Researcher: The target is a cystatin domain-containing protein from Pseudo-nitzschia, possibly just one domain of it: MVITGGHSESKRVIPPQIQELANRIKPQLDERYGGGDDDDGDAGQGNSSNNFGGVVYEVLEYRQQVVAGMVYHFKIRFGEAVDDCLHVKVFQPLPHTGEGPTIMAHQRATLQDPLKIL

The starting design is a 92-residue minibinder: GPPLSPAQEALYVIIYFRRIAKTVLSYVKLVAKNGGKPSDKLLEKALDEHYDKYAKKARKKGLPVPSKKAALDMLLSIVYDEDLVKYFLAMN

Computed backbone of the complex, before any changes:
């Protein structure tokens, strides 16, 4: 069964429960962007000078799409640099599964990059 | 949750989004009666108007019934997005 339509444009006003959803996927982002290593942030990746894992984690924009659940696209700032930004695609299944949101895709971006559908 | 067949899954999705569409319509009407002033309490009231009917329909078909909290959480993501409100109003 396919439910189609229900695309939204990017929103810059972030309701509390959209921020809460973004907070729920942060542990998955931590795993992928290395914020959990004891190293000074350079370990394991030749470009690991990113600021992910600090105190900054701010949703700047989001978009939604109705599917058999909800797909979210987030633009998230995680530091002060212009490229301390992620675009993240998240799937939230309908409640009957009991499952929470999961990351479907992600990419590094800049503050100037418009939020795209990934 | 319980394992659903593909056919049951499709039916659940239809029933669930039909309830959402009806709830959004009720919510918009309640906001209009409240002088155009939205509130989470009006959304809860709109949900309460439809929840039991659609819960009974789902149960009769052997489908799961999400909690009111889970239903409300999804509605909160929808009603703050004017594009999705238009989408669900059009489903009525």
């Amino acid at each position: 069964m396919v439910i189609t339509g229900g695309h939204s444009e990017s929103k810059r006003v972030i309701p509390p429960q959209i921020q809460e959803l973004a907070n729920r996927i942060k542990p998955q982002l931590d795993e992928r962007y290395g914020g959990g290593d004891d190293d000074d942030g350079d370990a394991g990746q030749g470009n690991s000078s990113n600021n992910f894992g600090g105190v900054v984690y701010e949703v700047l924009e989001y978009r939604q799409q109705v599917v058999a659940g909800m797909v979210y696209h987030f633009k998230i700032r995680f530091g002060e640099a212009v490229d301390d930004c992620l675009h993240v695609k998240v799937f939230q299944p309908l409640p009957h599964t009991g499952e929470g949101p999961t990351i479907m895709a992600h990419q590094r971006a800049t503050l100037q990059d418009p939020l795209k559908i990934l | 949750g319980p394992p659903l067949s593909p056919a049951q899954e499709a039916l659940y999705v239809i029933i669930y989004f039909r309830r959402i569409a009806k709830t959004v319509l009720s919510y918009v009407k309640l906001v209009a009666k409240n002088g155009g002033k939205p509130s989470d309490k009006l959304l809860e009231k709109a949900l309460d108007e439809h929840y039991d009917k659609y819960a009974k329909k789902a149960r009769k078909k052997g489908l799961p019934v999400p909690s009111k909290k889970a239903a409300l959480d999804m509605l909160l993501s929808i009603v703050y997005d004017e594009d999705l409100v238009k989408y669900f109003l059009a489903m009525n």

How does it sit?

Modeller: Binder helix 1 lies against target M1, I3, V66, A68 and L94 to H96. Helix 3 reaches target Q17, Q64, M70 and Y72, while helix 4 follows the target loop from T4 to K11. All structures and binding outcomes here are computational estimates, and none has been measured.

Researcher: With that design as the reference, what do the binder swaps L76K and Y87E do?

Modeller: They give a large predicted loss. In the reference, L76 touches target Q17, and Y87 lies over target G5, G6 and V66. Charges may suit these places poorly, but the mutant cannot be placed reliably, and neither swap can be singled out.

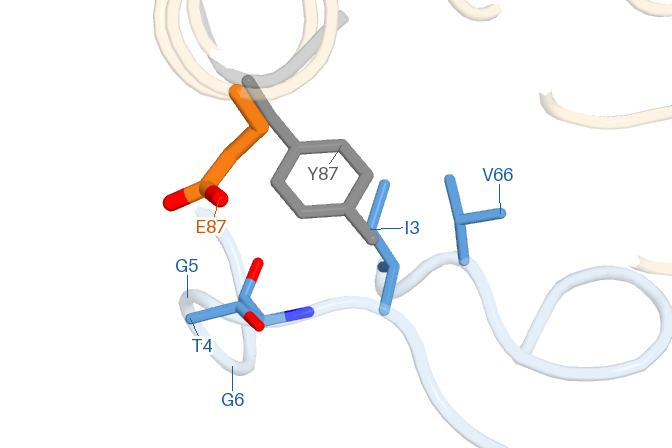
Y87E beside target I3 to G6 and V66, with the old side chain gray, the new one orange and target residues blue. Here and below, any dashes link polar atoms that lie close in one sampled model; the description keeps to bonds found in a majority of the models.

Researcher: What about E82Q with D83N?

Modeller: Predicted binding is sharply reduced. Both helix 4 acids form salt bridges with target K11, which neutral amides cannot do. Charge probably matters here, though there is no dependable pose to inspect.

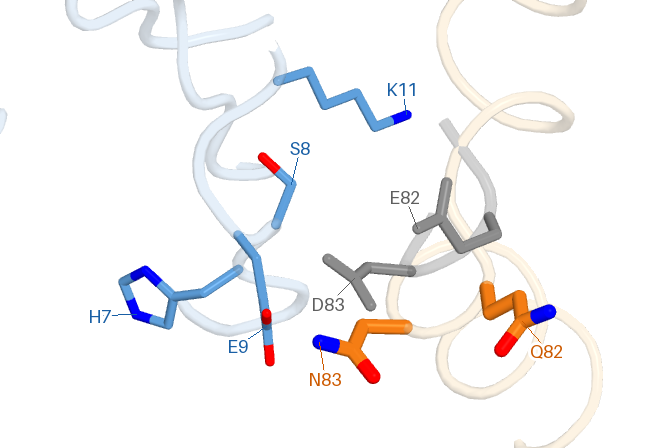
E82Q and D83N near target H7, S8, E9 and K11.

Researcher: And F88M?

Modeller: The modelled interaction gets much weaker. F88 in helix 4 rests on target V66, whereas methionine only grazes it. A broad, rigid ring seems to cover that valine better.

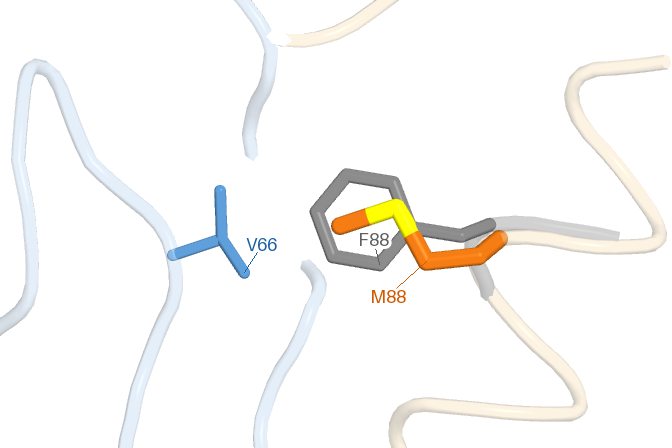
F88M beside target V66.

Researcher: How does A71V fare?

Modeller: It brings a predicted gain, and this mutant becomes the reference. Neither side chain at this helix 3 position keeps contact with the target, so the contacts do not explain why.

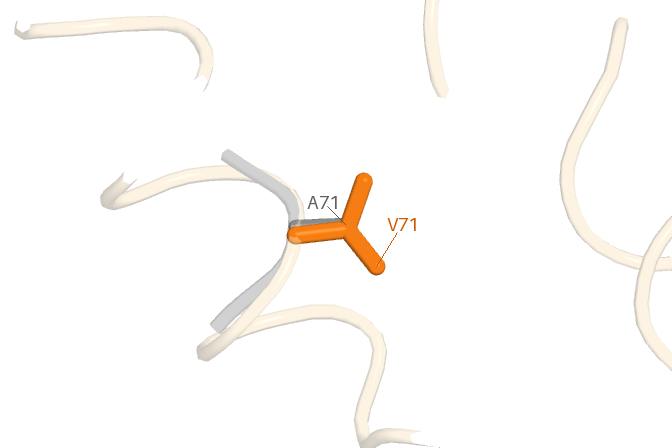
A71V, with no target residue close enough to draw.

Researcher: Suppose S77F comes with M91S?

Modeller: Predicted binding is about unchanged, so the reference stays. In helix 3, F77 trades serine's hydrogen bond to target Y72 for packing against target Q17, I18, L21 and Y72. In helix 4, S91 gives up methionine's contact with target M1 and I3. The effects may cancel.

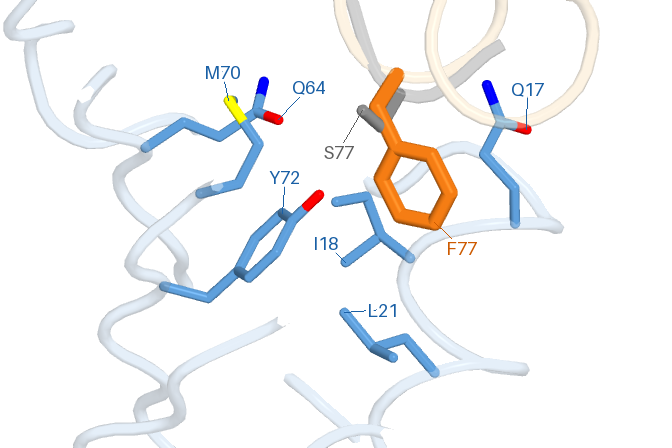
S77F among target Q17, I18, L21, Q64 and Y72.

Researcher: What happens with I14K?

Modeller: There is no clear predicted change, and the swap is not kept. Lysine loses isoleucine's contact with target M1, and binder Y87 loses its hydrogen bond to target T4. Neither contact appears essential.

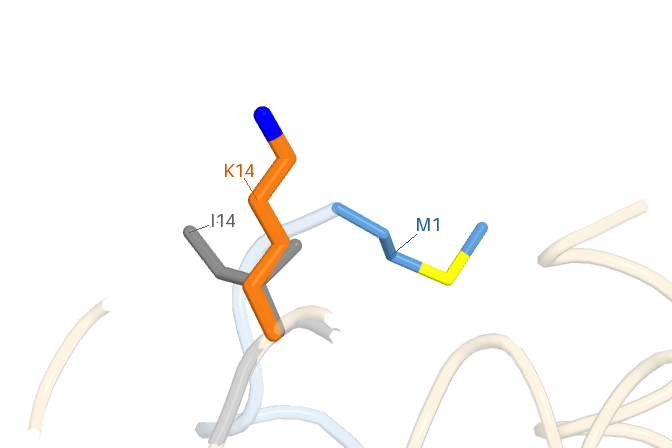
I14K beside target M1.

Researcher: And E82A with D83Q?

Modeller: That mutant shows a large predicted loss. Both positions lose their salt bridges to target K11. Q83 still touches target S8 and E9, but lacks aspartate's hydrogen bond to the E9 backbone. As with the amide pair, a neutral polar group seems insufficient in this patch.

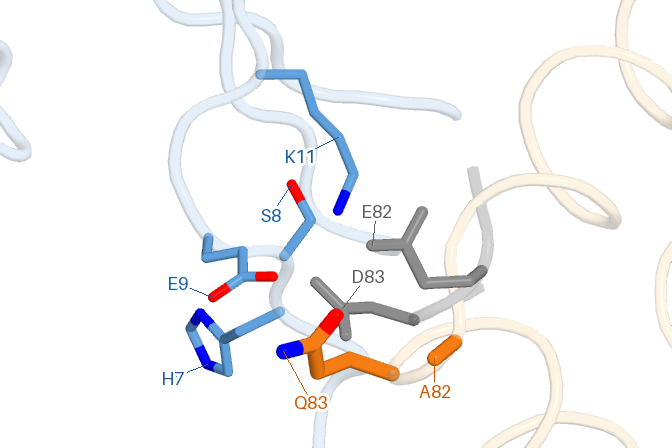
E82A and D83Q near target H7, S8, E9 and K11.

Researcher: What does F17A with M91K do?

Modeller: It greatly weakens the modelled interaction, leaving no trustworthy pose. F17 in helix 1 normally spans target I3, V66 and L94, while M91 meets target M1 and I3. Shrinking one and charging the other probably strips hydrophobic cover from this surface.

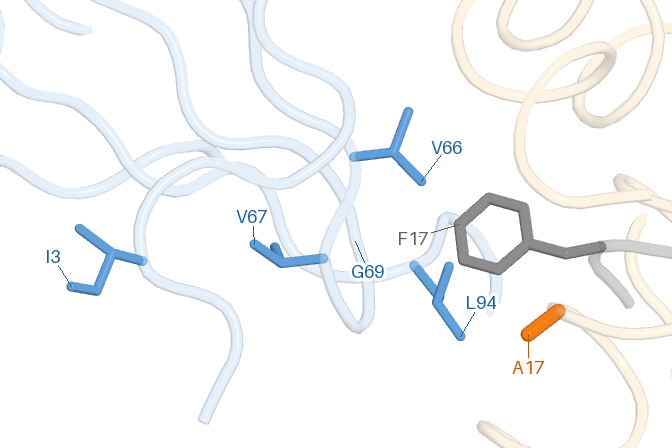
F17A facing target I3, V66 and L94.

Researcher: How about M74I?

Modeller: Predicted binding is reduced. M74 reaches from helix 3 to target L94, but isoleucine makes no lasting contact, and binder A70 and S77 lose contacts too. The shorter, branched side chain may lack the reach.

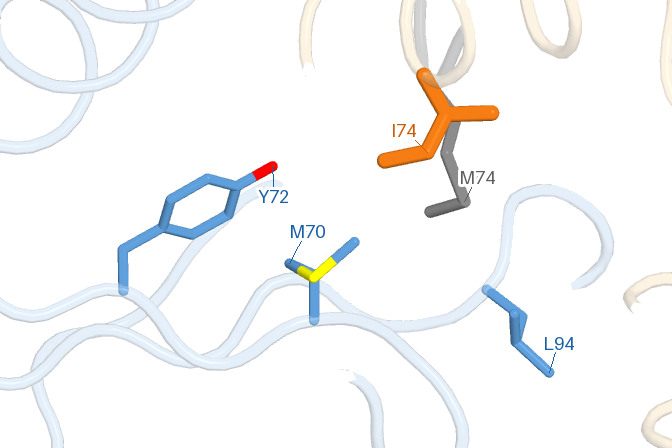
M74I near target M70, Y72 and L94.

Researcher: And F17L on its own?

Modeller: The predicted loss is large. Leucine keeps target V66 but misses I3 and L94. Being hydrophobic is apparently not enough, and the phenyl ring's span seems to matter.

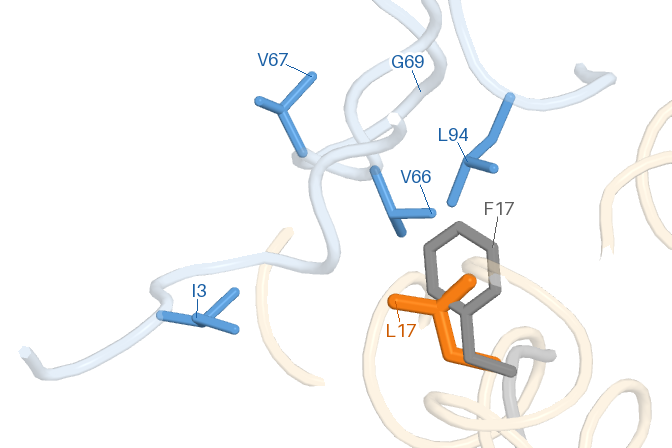
F17L facing target I3, V66 and L94.

Researcher: What comes of Y87M?

Modeller: The modelled interaction gets weaker. Methionine retains target V66 but loses the packing on G5 and G6 and the hydrogen bond to the T4 backbone. Glycines leave their backbone exposed, which plausibly suits a flat ring.

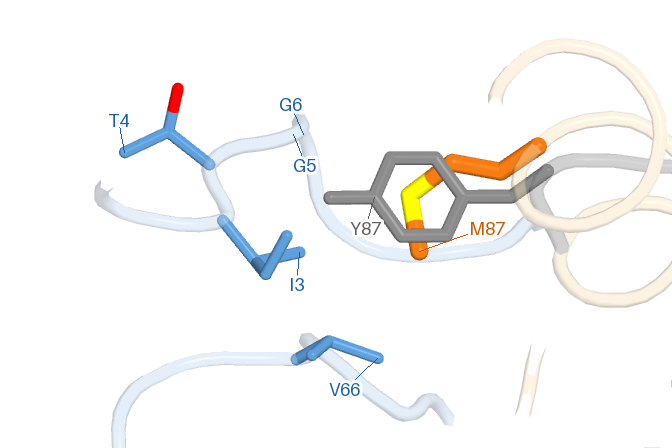
Y87M beside target T4, G5, G6 and V66.

Researcher: And Y87L?

Modeller: Predicted binding is greatly reduced. Leucine likewise keeps only target V66. It may adapt less readily than flexible methionine, and this mutant also loses the hydrogen bond between binder S77 and target Y72.

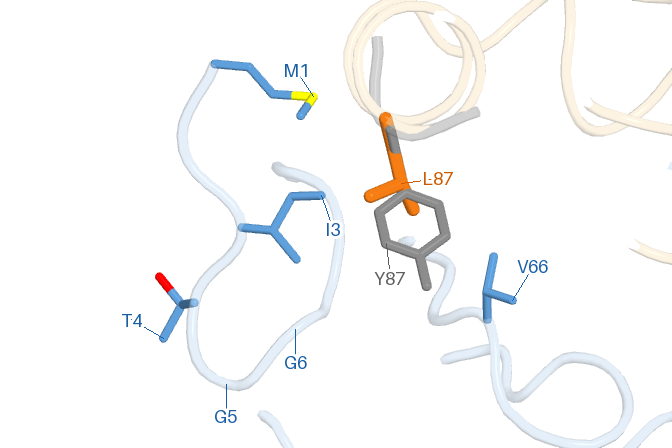
Y87L beside target T4, G5, G6 and V66.

Researcher: What about V13T with S26T?

Modeller: Predicted binding is improved, and both helix 1 swaps join A71V in the reference. V13 touches target L94, while T13 touches A68 as well. Position 26 has no steady target contact before or after. The added packing may help, but the swaps' contributions cannot be separated.

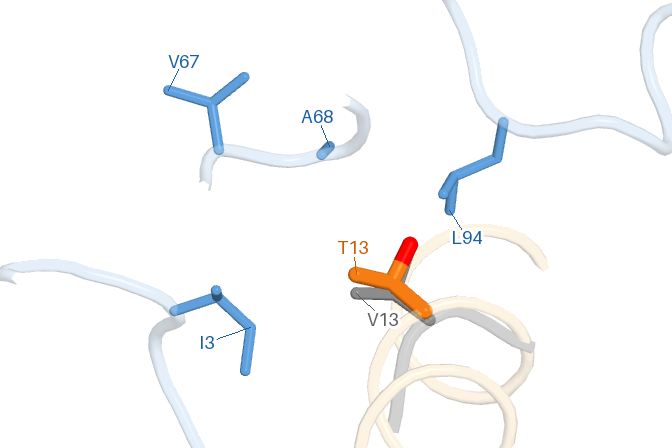
V13T near target I3, V67, A68 and L94.

Researcher: How does L76N with Y80R fare?

Modeller: It gives a large predicted loss. N76 still touches target Q17 but lacks the backbone hydrogen bond to it. In the adjoining loop, R80 keeps target P15 and loses tyrosine's contact with Q17. A looser hold on that glutamine may be responsible.

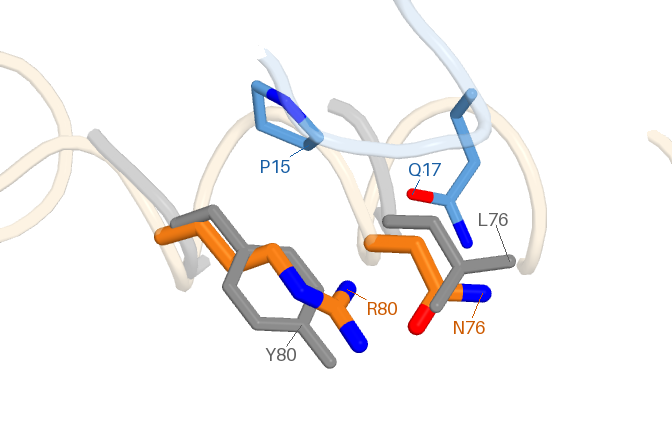
L76N and Y80R beside target P15 and Q17.

Researcher: And P66V with E82I?

Modeller: The modelled interaction is far weaker, with no reliable placement. In the reference, loop residue P66 rests on target P95, and E82 pairs with target K11. Lost loop rigidity, lost charge or both could account for it.

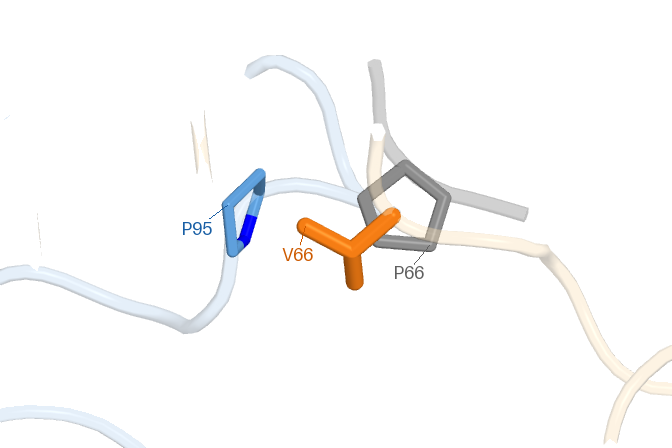
P66V beside target P95.

Researcher: What do F17R and L76Y do together?

Modeller: They sharply reduce predicted binding. R17 hydrogen-bonds to the backbone of target V67 but abandons the packing on I3, V66 and L94. Y76 touches target Q17 without the backbone hydrogen bond. Given F17L, losing the ring is a likely contributor.

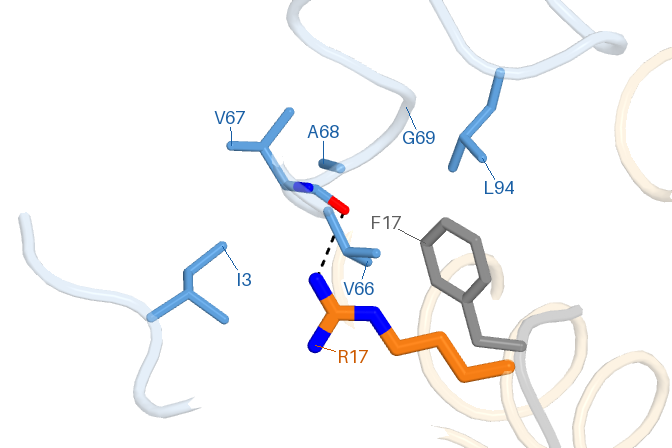
F17R near target I3, V66, V67 and L94.

Researcher: Suppose R18W comes with S77A?

Modeller: That is a predicted loss. Position 18 in helix 1 makes no steady target contact either way. A77 keeps the backbone hydrogen bond to target Q64 but loses serine's side-chain bonds to Q64 and Y72, perhaps with too little bulk to compensate.

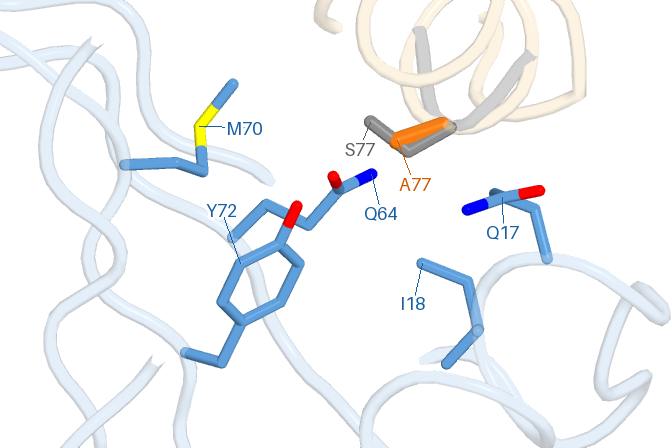
S77A near target Q17, I18, Q64, M70 and Y72.

Researcher: And A58F with S77M?

Modeller: The modelled interaction gets stronger, and both swaps are kept. M77 also gives up serine's side-chain bonds, but it nestles against target Q17, I18, L21 and Y72 while keeping the backbone bond to Q64. Position 58 in helix 2 has no lasting target contact with either residue. Filling that largely hydrophobic patch is a plausible cause, though F58 could contribute indirectly.

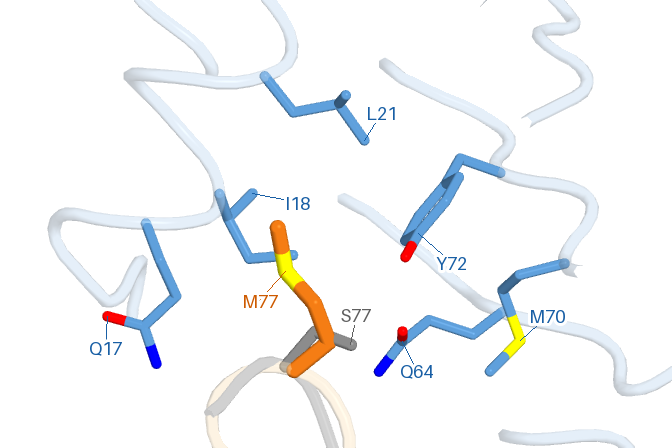
S77M among target Q17, I18, L21, Q64 and Y72.

Researcher: Which design comes out best overall?

Modeller: The one carrying V13T, S26T, A58F, A71V and S77M, with a confidently modelled interface and a large predicted gain over the start: GPPLSPAQEALYTIIYFRRIAKTVLTYVKLVAKNGGKPSDKLLEKALDEHYDKYAKKFRKKGLPVPSKKAVLDMLLMIVYDEDLVKYFLAMN

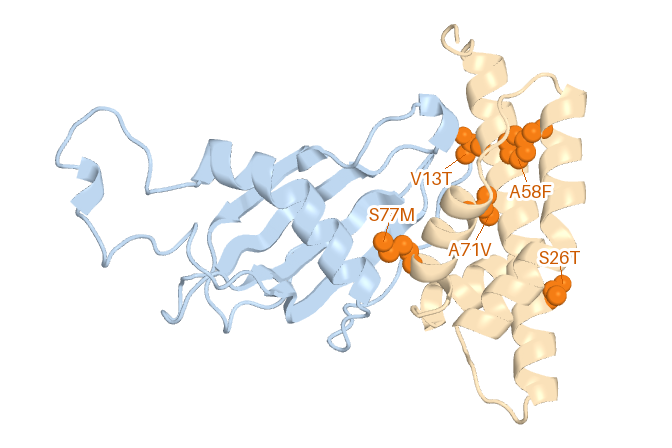
The final complex, with the target pale blue, the binder pale orange and side chains that differ from the start as orange spheres.

Researcher: So what does this target want from a binder?

Modeller: The predictions favor aromatic rings around target V66: binder F17 reaching to target I3 and L94, binder Y87 lying along target G5 and G6, and binder F88 on the valine itself. Single swaps support each of these, as well as methionine over isoleucine at binder 74.

Paired swaps suggest keeping acidic side chains at binder 82 and 83 near target K11, although in the final design the salt bridges come from binder D81 and D83. They also point to binder L76 and Y80 around target Q17, and methionine at binder 77 against target I18, L21 and Y72. Binder T13 may add useful packing, while V71 is favored for reasons the contacts leave open.

The predictions argue against replacing those rings with aliphatic or charged side chains, even hydrophobic ones such as leucine, and against neutralizing the acidic pair facing target K11.